Designing an antibody Fv against a DUF3006 protein

The target is a DUF3006 domain-containing protein from Oscillospiraceae: MRQLIVDRFDGKYAICEDKEQKYFAIETSELPSGVGEGSVLTITSEGELLLDEAETQARRERIAAKQRRAFRQ

The starting Fv, numbered sequentially along each chain: VH: EVKLVESGGGLVKPGGSLKLSCAASGFDQSYSLDSWVRQTPEKRLEWVVSIVFGVVLSYLDSVKGRFTVSRDNARNILYLQMTSLRSEDTAMYFCARRPRKDGIIPTGLPVWGAGTSVTVSS VL: DVLMTQTPLSLPVSLGDQASISCRSSQTLLDSNGEDSLDWFLQKPGQSPKLLIYKASNRLSGVPDRFSGSGSGTDFTLKISRVEAEDLGVYYCFQSFDDSYTFGGGTKLEIK

Here is the predicted structure of the unmutated complex.
Amino acid sequence: MRQLIVDRFDGKYAICEDKEQKYFAIETSELPSGVGEGSVLTITSEGELLLDEAETQARRERIAAKQRRAFRQ
Amino acid sequence: EVKLVESGGGLVKPGGSLKLSCAASGFDQSYSLDSWVRQTPEKRLEWVVSIVFGVVLSYLDSVKGRFTVSRDNARNILYLQMTSLRSEDTAMYFCARRPRKDGIIPTGLPVWGAGTSVTVSS
Amino acid sequence: DVLMTQTPLSLPVSLGDQASISCRSSQTLLDSNGEDSLDWFLQKPGQSPKLLIYKASNRLSGVPDRFSGSGSGTDFTLKISRVEAEDLGVYYCFQSFDDSYTFGGGTKLEIK
């Protein structure tokens, strides 16, 4: 199972990054509903693209916590 | 009608290289799950690699670092670049595809090519 | 890797017999959705493998109803209720539970 993070949208594509910092362009028509920037996507062993809502939220909270710490400095 | 045709097989010495191609025709399947599967002379089936959305899911352990899968979406061609070939890589190589779309399409690998033969021999 | 063990390796039959092929996995193939990532293929001589059954028990469109798949978790069975000449060949089970896909060793269905 592979994980991607949506970096940005560019026209009809979502530009996604994997853990090795490789980038992929996926047509927005192929995305599950509810996908935005910072969304965590998983590709199942059978090739389905799913939104990982729990990991998306957890990642957003980690980023927000890091930003709060950086701002205090 | 979806049809997969492999090419690029042949006879090669150990340490050599080959690039296999799998051309698809019939309809646009840009985001299908595409795979290379090989069958040894002993008739064992081995899954070599899968790719979807340009993302490699995994390689067979024995080919990691030697084989590279890629796809040309514009031409609907799947490739397998093989390097540092060994005698145990001798097999019939099939491409296989699971179409995406329509929600009703069954899982598994319903579409296979006829295969291309690779022989690695001194 | 998930080890897939098929038995028997060779299954001689007469036409019209019932045939039963076993596949066992080294770990569960049952996912959190209650589906088993287990498929069955038939390879006839000189042909590529063809999908028959997906998710343990679902027949692909066009597969005769004399083929049935059953089992869950680690133990799976393919049955053919009345073997016909077109059913002869090698049967493979296959798992796609995780990214490390594996085939069983095959079962050759052949005439006595």
């Amino acid at each position: 199972m592979r994980q991607l993070i949506v970096d940005r949208f560019d026209g009809k594509y979502a530009i996604c990054e994997d853990k090795e910092q490789k980038y992929f362009a996926i047509e927005t028509s192929e995305l599950p509903s509810g996908v935005g920037e910072g969304s965590v996507l998983t590709i199942t062993s059978e090739g389905e693209l799913l939104l990982d809502e729990a990991e998306t939220q957890a990642r957003r909270e980690r980023i927000a916590a890091k930003q709060r710490r950086a701002f205090r400095q | 009608e979806v049809k997969l045709v492999e090419s690029g097989g042949g006879l090669v010495k150990p340490g050599g290289s080959l690039k296999l191609s799998c051309a698809a025709s019939g309809f646009d399947q840009s985001y299908s799950l595409d795979s290379w599967v090989r069958q040894t002379p002993e008739k064992r089936l081995e899954w070599v690699v899968s790719i979807v959305f340009g993302v490699v899911l995994s390689y067979l352990d024995s080919v990691k670092g030697r084989f590279t899968v890629s796809r040309d979406n514009a031409r609907n061609i799947l490739y397998l670049q093989m390097t540092s070939l060994r005698s145990e890589d001798t097999a019939m190589y099939f491409c296989a595809r699971r179409p995406r779309k329509d929600g009703i399409i069954p899982t598994g690998l319903p579409v296979w090519g006829a295969g291309t033969s690779v022989t690695v021999s001194s | 890797d998930v080890l897939m063990t098929q038995t028997p390796l060779s299954l001689p039959v007469s036409l019209g017999d019932q045939a039963s092929i076993s596949c066992r996995s080294s770990q569960t193939l049952l996912d959190s959705n209650g589906e088993d990532s287990l498929d069955w293929f038939l390879q006839k001589p000189g042909q590529s493998p063809k999908l028959l059954i997906y998710k343990a028990s679902n027949r692909l469109s066009g597969v005769p109803d004399r083929f049935s798949g059953s089992g869950s978790g680690t133990d799976f069975t393919l049955k053919i209720s009345r073997v016909e000449a077109e059913d002869l060949g090698v049967y493979y089970c296959f798992q796609s539970f995780d990214d490390s896909y594996t085939f069983g060793g095959g079962t050759k269905l052949e005439i006595k």

All structures and binding outcomes here are computed predictions, untested by experiment.

1. What happens on swapping light aspartate 99 to leucine? The aspartate hydrogen-bonds to the backbone of target Met1. The swap is predicted to be strongly deleterious, so the starting design remains the parent sequence. No reliable binding arrangement emerges, perhaps because leucine's side chain cannot form that hydrogen bond.

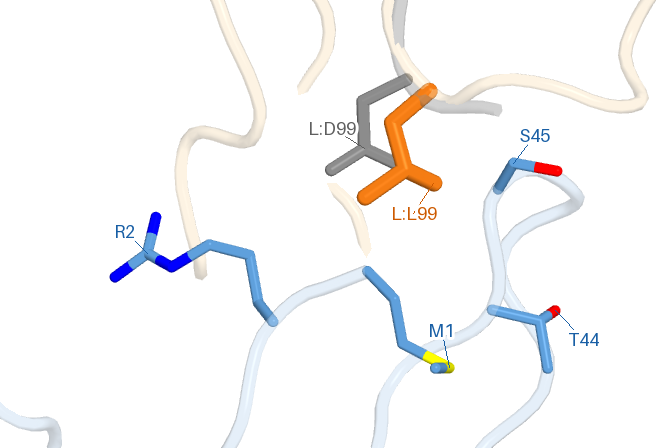
Light aspartate 99 (gray) to leucine (orange), overlaid on the parent's pose, with target Met1, Arg2, Thr44 and Ser45 in blue. These views use one predicted model apiece and draw its polar contacts as dashes; a bond that most other predictions lack is treated as absent in the text.

2. What does light asparagine 33 to lysine do? The asparagine has no consistent contact with the target. Even so, the swap is expected to hurt badly in this parent sequence. The variant cannot be placed on the target with confidence, and the contacts do not explain why.

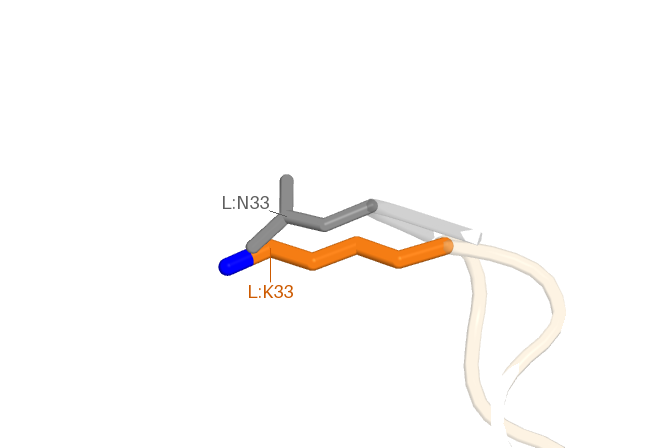
Light asparagine 33 to lysine, with no target residue near enough to show.

3. How does a variant fare with heavy arginine 98 to glycine, heavy lysine 101 to arginine, light lysine 55 to arginine and light aspartate 98 to proline? Heavy Arg98 lies against target Glu46 and hydrogen-bonds to its backbone, while heavy Lys101 forms a salt bridge with target Glu30. Light Asp98 grazes target Ser45, and light Lys55 has no regular partner. The set is predicted to destabilize the complex severely. Its contacts are uncertain, and losing the Arg98 side chain is only one possible cause.

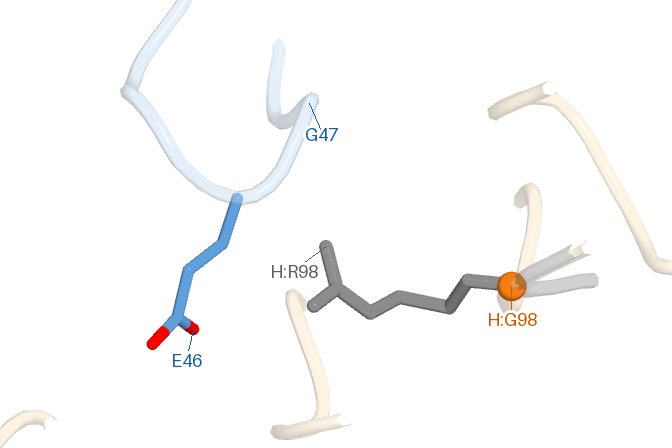
Heavy arginine 98 to glycine, overlaid on the parent's pose beside target Glu46 and Gly47.

4. What about heavy phenylalanine 53 to histidine, heavy leucine 57 to isoleucine and light tyrosine 101 to arginine? Phe53 rests on target Ile26 and Leu49, and Leu57 on target Arg2. Tyr101 presses against target Ser45 and hydrogen-bonds to its backbone. Together the swaps are expected to hurt greatly, leaving no dependable pose. Polar histidine may suit the hydrophobic patch poorly, though its effect is not isolated.

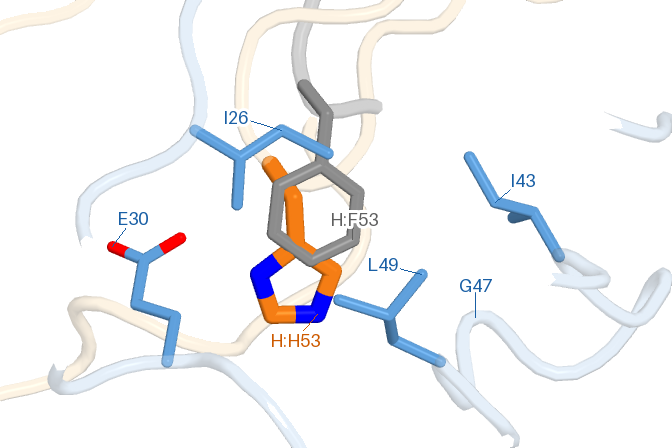
Heavy phenylalanine 53 to histidine, near target Ile26, Glu30, Ile43 and Leu49.

5. What follows from heavy valine 52 to asparagine, heavy valine 56 to isoleucine and heavy threonine 107 to glycine? Val52 touches target Ile43, Val56 makes a backbone hydrogen bond to target Arg2, and Thr107 meets target Glu46. This combination is predicted to be highly deleterious. The binding geometry is unresolved, but reduced nonpolar contact at heavy 52 or 107 could contribute.

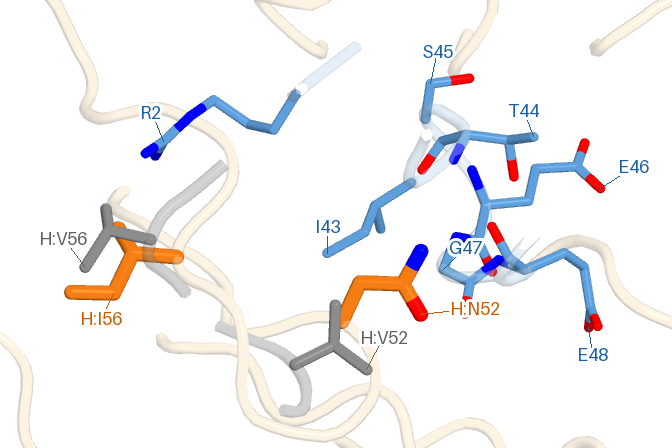
Heavy valine 52 to asparagine and valine 56 to isoleucine, on the parent's pose near target Arg2 and Ile43 through Glu48.

6. What is the effect of heavy arginine 98 to tyrosine alone? This CDR-H3 arginine contacts target Glu46 and hydrogen-bonds to its backbone. A large destabilization of the complex is predicted, with no trustworthy new contacts. A rigid, neutral ring probably cannot stand in for a flexible, positive hydrogen-bond donor beside this acidic loop.

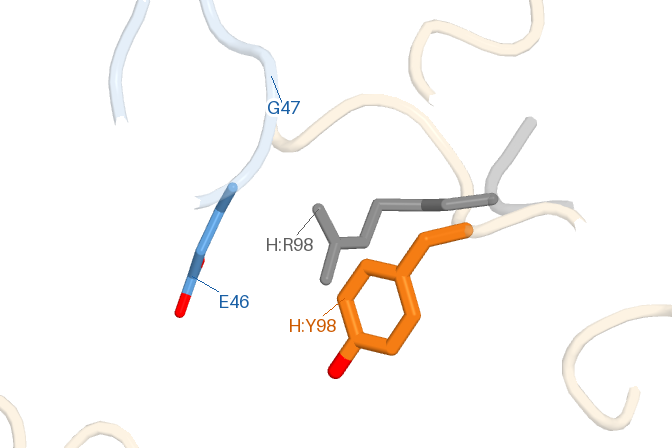
Heavy arginine 98 to tyrosine, on the parent's pose beside target Glu46 and Gly47.

7. What comes of heavy valine 52 to leucine, heavy glycine 54 to tryptophan, heavy valine 56 to tryptophan and light lysine 55 to arginine? In CDR-H2, Val52 meets target Ile43, Gly54 brushes target Phe24, and the Val56 backbone bonds to target Arg2. Light Lys55 makes no lasting contact. The swaps are expected to hurt severely, and no clear pose results. The added bulk may crowd CDR-H2, although no single swap can be blamed.

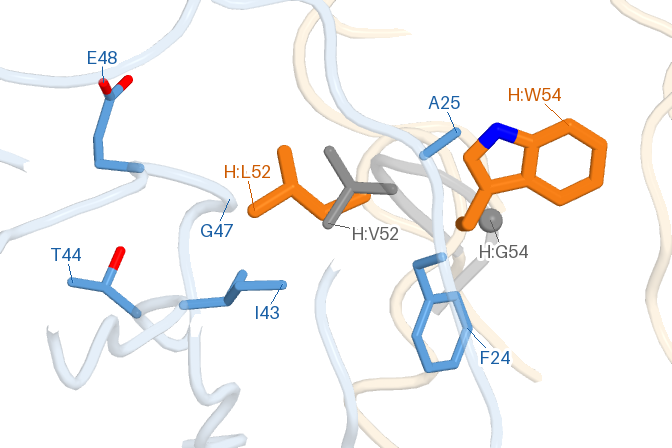
Heavy glycine 54 to tryptophan and valine 52 to leucine, on the parent's pose near target Phe24, Ala25 and Ile43.

8. How do heavy tyrosine 31 to leucine, heavy phenylalanine 53 to asparagine, heavy valine 55 to leucine and light phenylalanine 97 to tryptophan combine? Tyr31 touches target Glu27 and Glu30, hydrogen-bonding to the former's backbone. Phe53 covers target Ile26 and Leu49, Val55 nestles among target Arg2, Leu4, Phe24 and Ile43, and the Phe97 backbone bonds to target Ser45. They are predicted to be strongly deleterious. Without a credible pose, disturbed hydrophobic packing at heavy 53 and 55 is only a plausible guess.

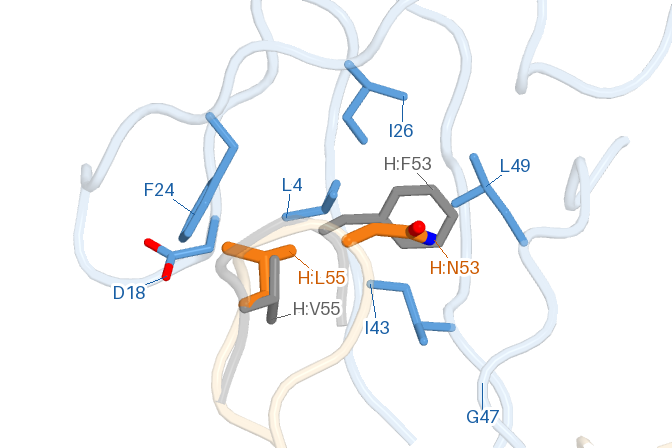
Heavy phenylalanine 53 to asparagine and valine 55 to leucine, on the parent's pose near target Leu4, Phe24, Ile26, Ile43 and Leu49.

9. What if a variant carries heavy tyrosine 31 to alanine, heavy leucine 57 to methionine, heavy lysine 101 to arginine and light serine 96 to tyrosine? Tyr31 contacts target Glu27 and Glu30, Leu57 touches target Arg2, Lys101 pairs with target Glu30, and the Ser96 backbone bonds to target Ser45. The complex is predicted to be greatly destabilized. Its arrangement is uncertain, so lost contact cannot be distinguished from new crowding.

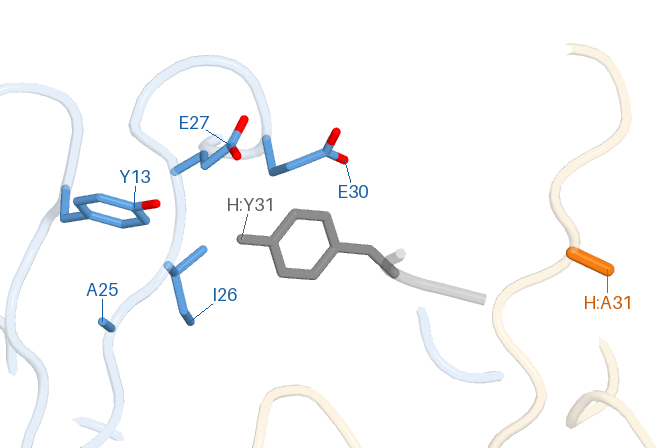
Heavy tyrosine 31 to alanine, on the parent's pose near target Tyr13, Glu27 and Glu30.

10. How does heavy lysine 101 to tyrosine fare by itself? The lysine forms a salt bridge with Glu30 on a target helix. This swap is expected to hurt badly, and the Fv finds no convincing placement. Tyrosine cannot keep the charge pair, which may matter in this parent sequence.

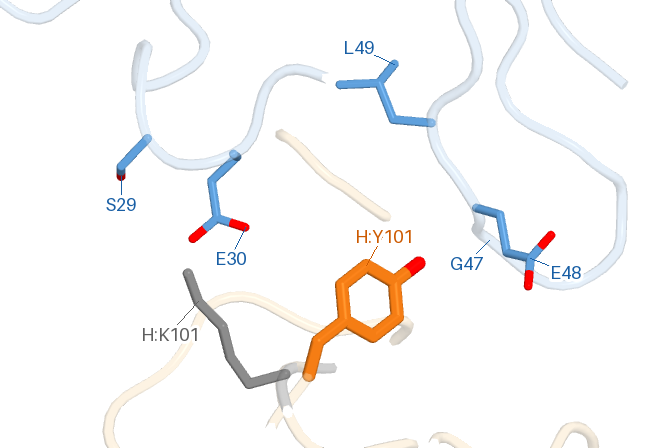
Heavy lysine 101 to tyrosine, near target Ser29, Glu30 and Glu48.

11. What results from heavy tyrosine 31 to asparagine, heavy proline 106 to valine and light serine 37 to leucine? Tyr31 lies against target Glu27 and Glu30, Pro106 has no regular target partner, and Ser37 skims target Glu46. The set is predicted to be beneficial, and this variant becomes the parent sequence. Heavy Asn31 gives up Glu27 but touches and hydrogen-bonds to Glu30. Light Leu37 settles against Glu46 as heavy Thr107 loses that contact, while heavy Val106 stays unengaged. Either new interaction could explain the gain.

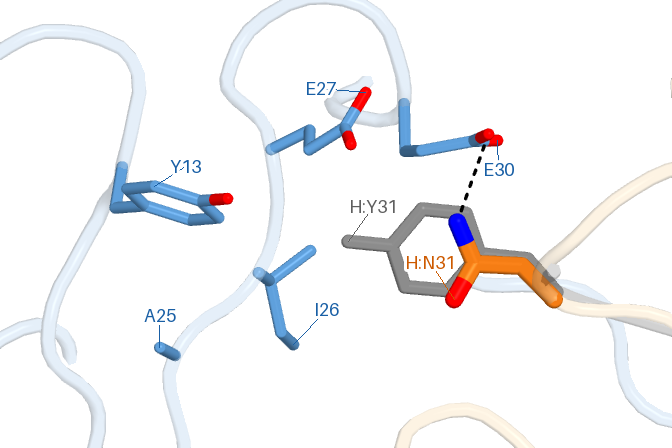
Heavy tyrosine 31 to asparagine, near target Tyr13, Glu27 and Glu30.

12. What do heavy arginine 98 to tyrosine, heavy arginine 100 to histidine and heavy threonine 107 to tyrosine do? In this parent sequence, Arg98 adds a salt bridge to its contacts with target Glu46. Arg100 pairs with target Glu30 and bonds to the backbone of target Gly47, while Thr107 has no persistent contact. The swaps are predicted to destabilize the complex severely, with no reliable pose. Removing positive charge that faces the glutamates is a likely cause.

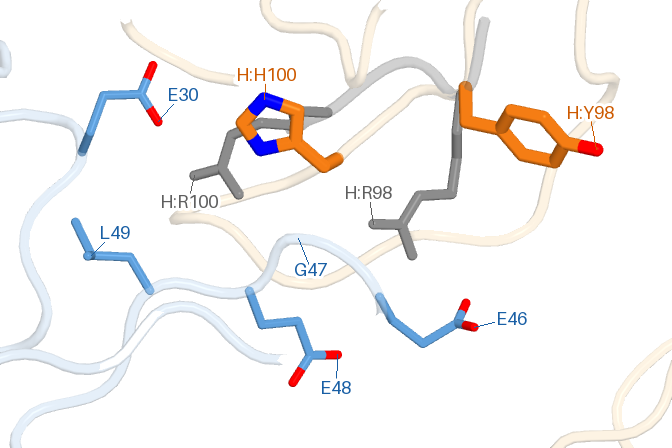
Heavy arginine 100 to histidine and arginine 98 to tyrosine, on the parent's pose near target Glu30, Glu46, Gly47 and Glu48.

13. How does light asparagine 33 to lysine behave in the current parent sequence? The asparagine still lacks a consistent target contact. This time the swap is expected to help, and it is kept. Lys33 forms a salt bridge with target Glu48, although light Ser96 loses a hydrogen bond to target Glu46. The contrast with variant 2 suggests that the swaps from variant 11 let the lysine reach its partner.

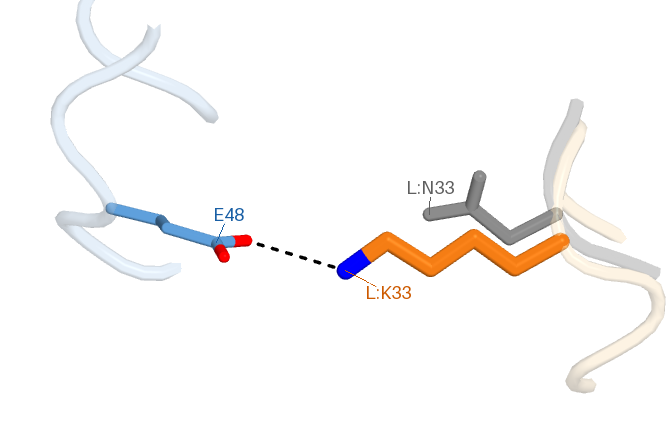
Light asparagine 33 to lysine, beside target Glu48.

14. What happens with heavy aspartate 102 to proline, light aspartate 31 to asparagine, light phenylalanine 97 to valine and light aspartate 98 to threonine? Asp102 makes no lasting contact, and Asp31 sits near the like charge of target Glu46. The Phe97 backbone bonds to target Ser45, which Asp98 only brushes. Predicted to stabilize the complex, all four swaps join the parent sequence. Light Asn31 hydrogen-bonds to Glu46, Val97 keeps the backbone bond, Thr98 still grazes Ser45, and heavy Pro102 remains unengaged. Light Asp99 no longer rests against Ser45. Trading repulsion for a hydrogen bond is an appealing explanation, but that swap is not tested alone.

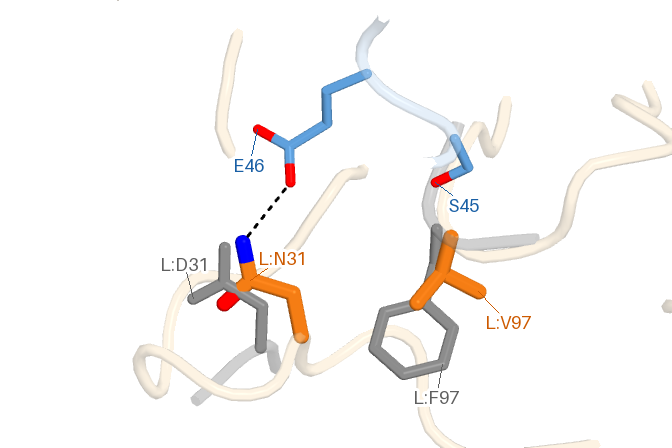
Light phenylalanine 97 to valine and aspartate 31 to asparagine, beside target Ser45 and Glu46.

15. What is the effect of light leucine 37 to tyrosine? The leucine leans on target Glu46. The swap is predicted to be deleterious, so leucine stays. Tyr37 also contacts Glu46, and light Glu35 is no longer close to that like charge, so the contacts do not account for the loss.

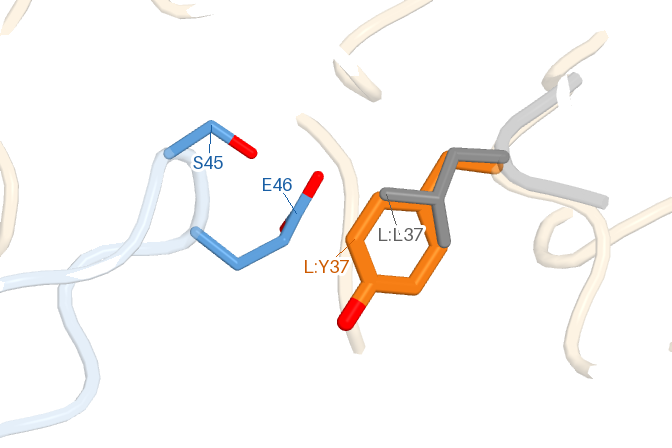
Light leucine 37 to tyrosine, beside target Ser45 and Glu46.

The best design is variant 14, which also carries the swaps from variants 11 and 13. Together these changes are predicted to be strongly beneficial relative to the start.

Its sequence is: VH: EVKLVESGGGLVKPGGSLKLSCAASGFDQSNSLDSWVRQTPEKRLEWVVSIVFGVVLSYLDSVKGRFTVSRDNARNILYLQMTSLRSEDTAMYFCARRPRKPGIIVTGLPVWGAGTSVTVSS VL: DVLMTQTPLSLPVSLGDQASISCRSSQTLLNSKGEDLLDWFLQKPGQSPKLLIYKASNRLSGVPDRFSGSGSGTDFTLKISRVEAEDLGVYYCFQSVTDSYTFGGGTKLEIK

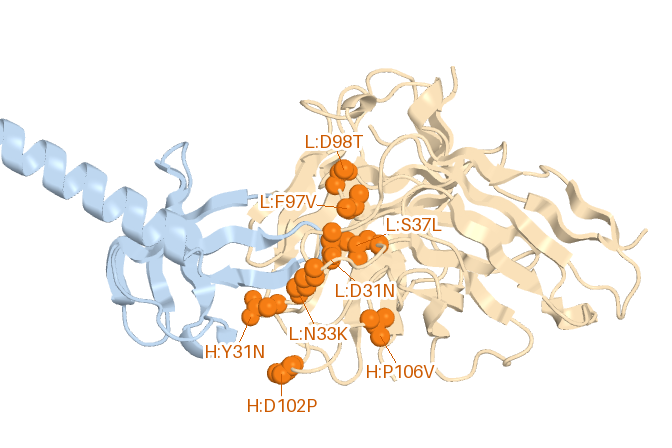
The whole final complex, with the target pale blue, the Fv pale orange and side chains that differ from the start as orange spheres.

The predictions favor a binder with a hydrophobic CDR-H2 and polar or positive partners for the target's glutamates. Aromatic heavy Phe53 covers target Ile26 and Leu49, while compact heavy Val55 fits among target Arg2, Leu4, Phe24 and Ile43. Heavy Asn31 and Arg100 engage target Glu30, and light Lys33 pairs with target Glu48, a benefit that depends on the surrounding sequence. Target Glu46 is met by positive heavy Arg98, neutral light Asn31 and aliphatic light Leu37.

Hydrogen bonds complete the modelled interface. Light Asp99 and Tyr101 need polar side chains to reach the backbones of target Met1 and Ser45, respectively. Heavy Val56 bonds to target Arg2, and light Ser96 and Val97 to target Ser45, through their own backbones.

The predictions disfavor leucine at light 99, tyrosine at heavy 98 or light 37 and, in the starting sequence, tyrosine at heavy 101. More tentatively, since the evidence comes from combined swaps, they argue against polar or bulky replacements in CDR-H2 and an acidic side chain at light 31, facing target Glu46.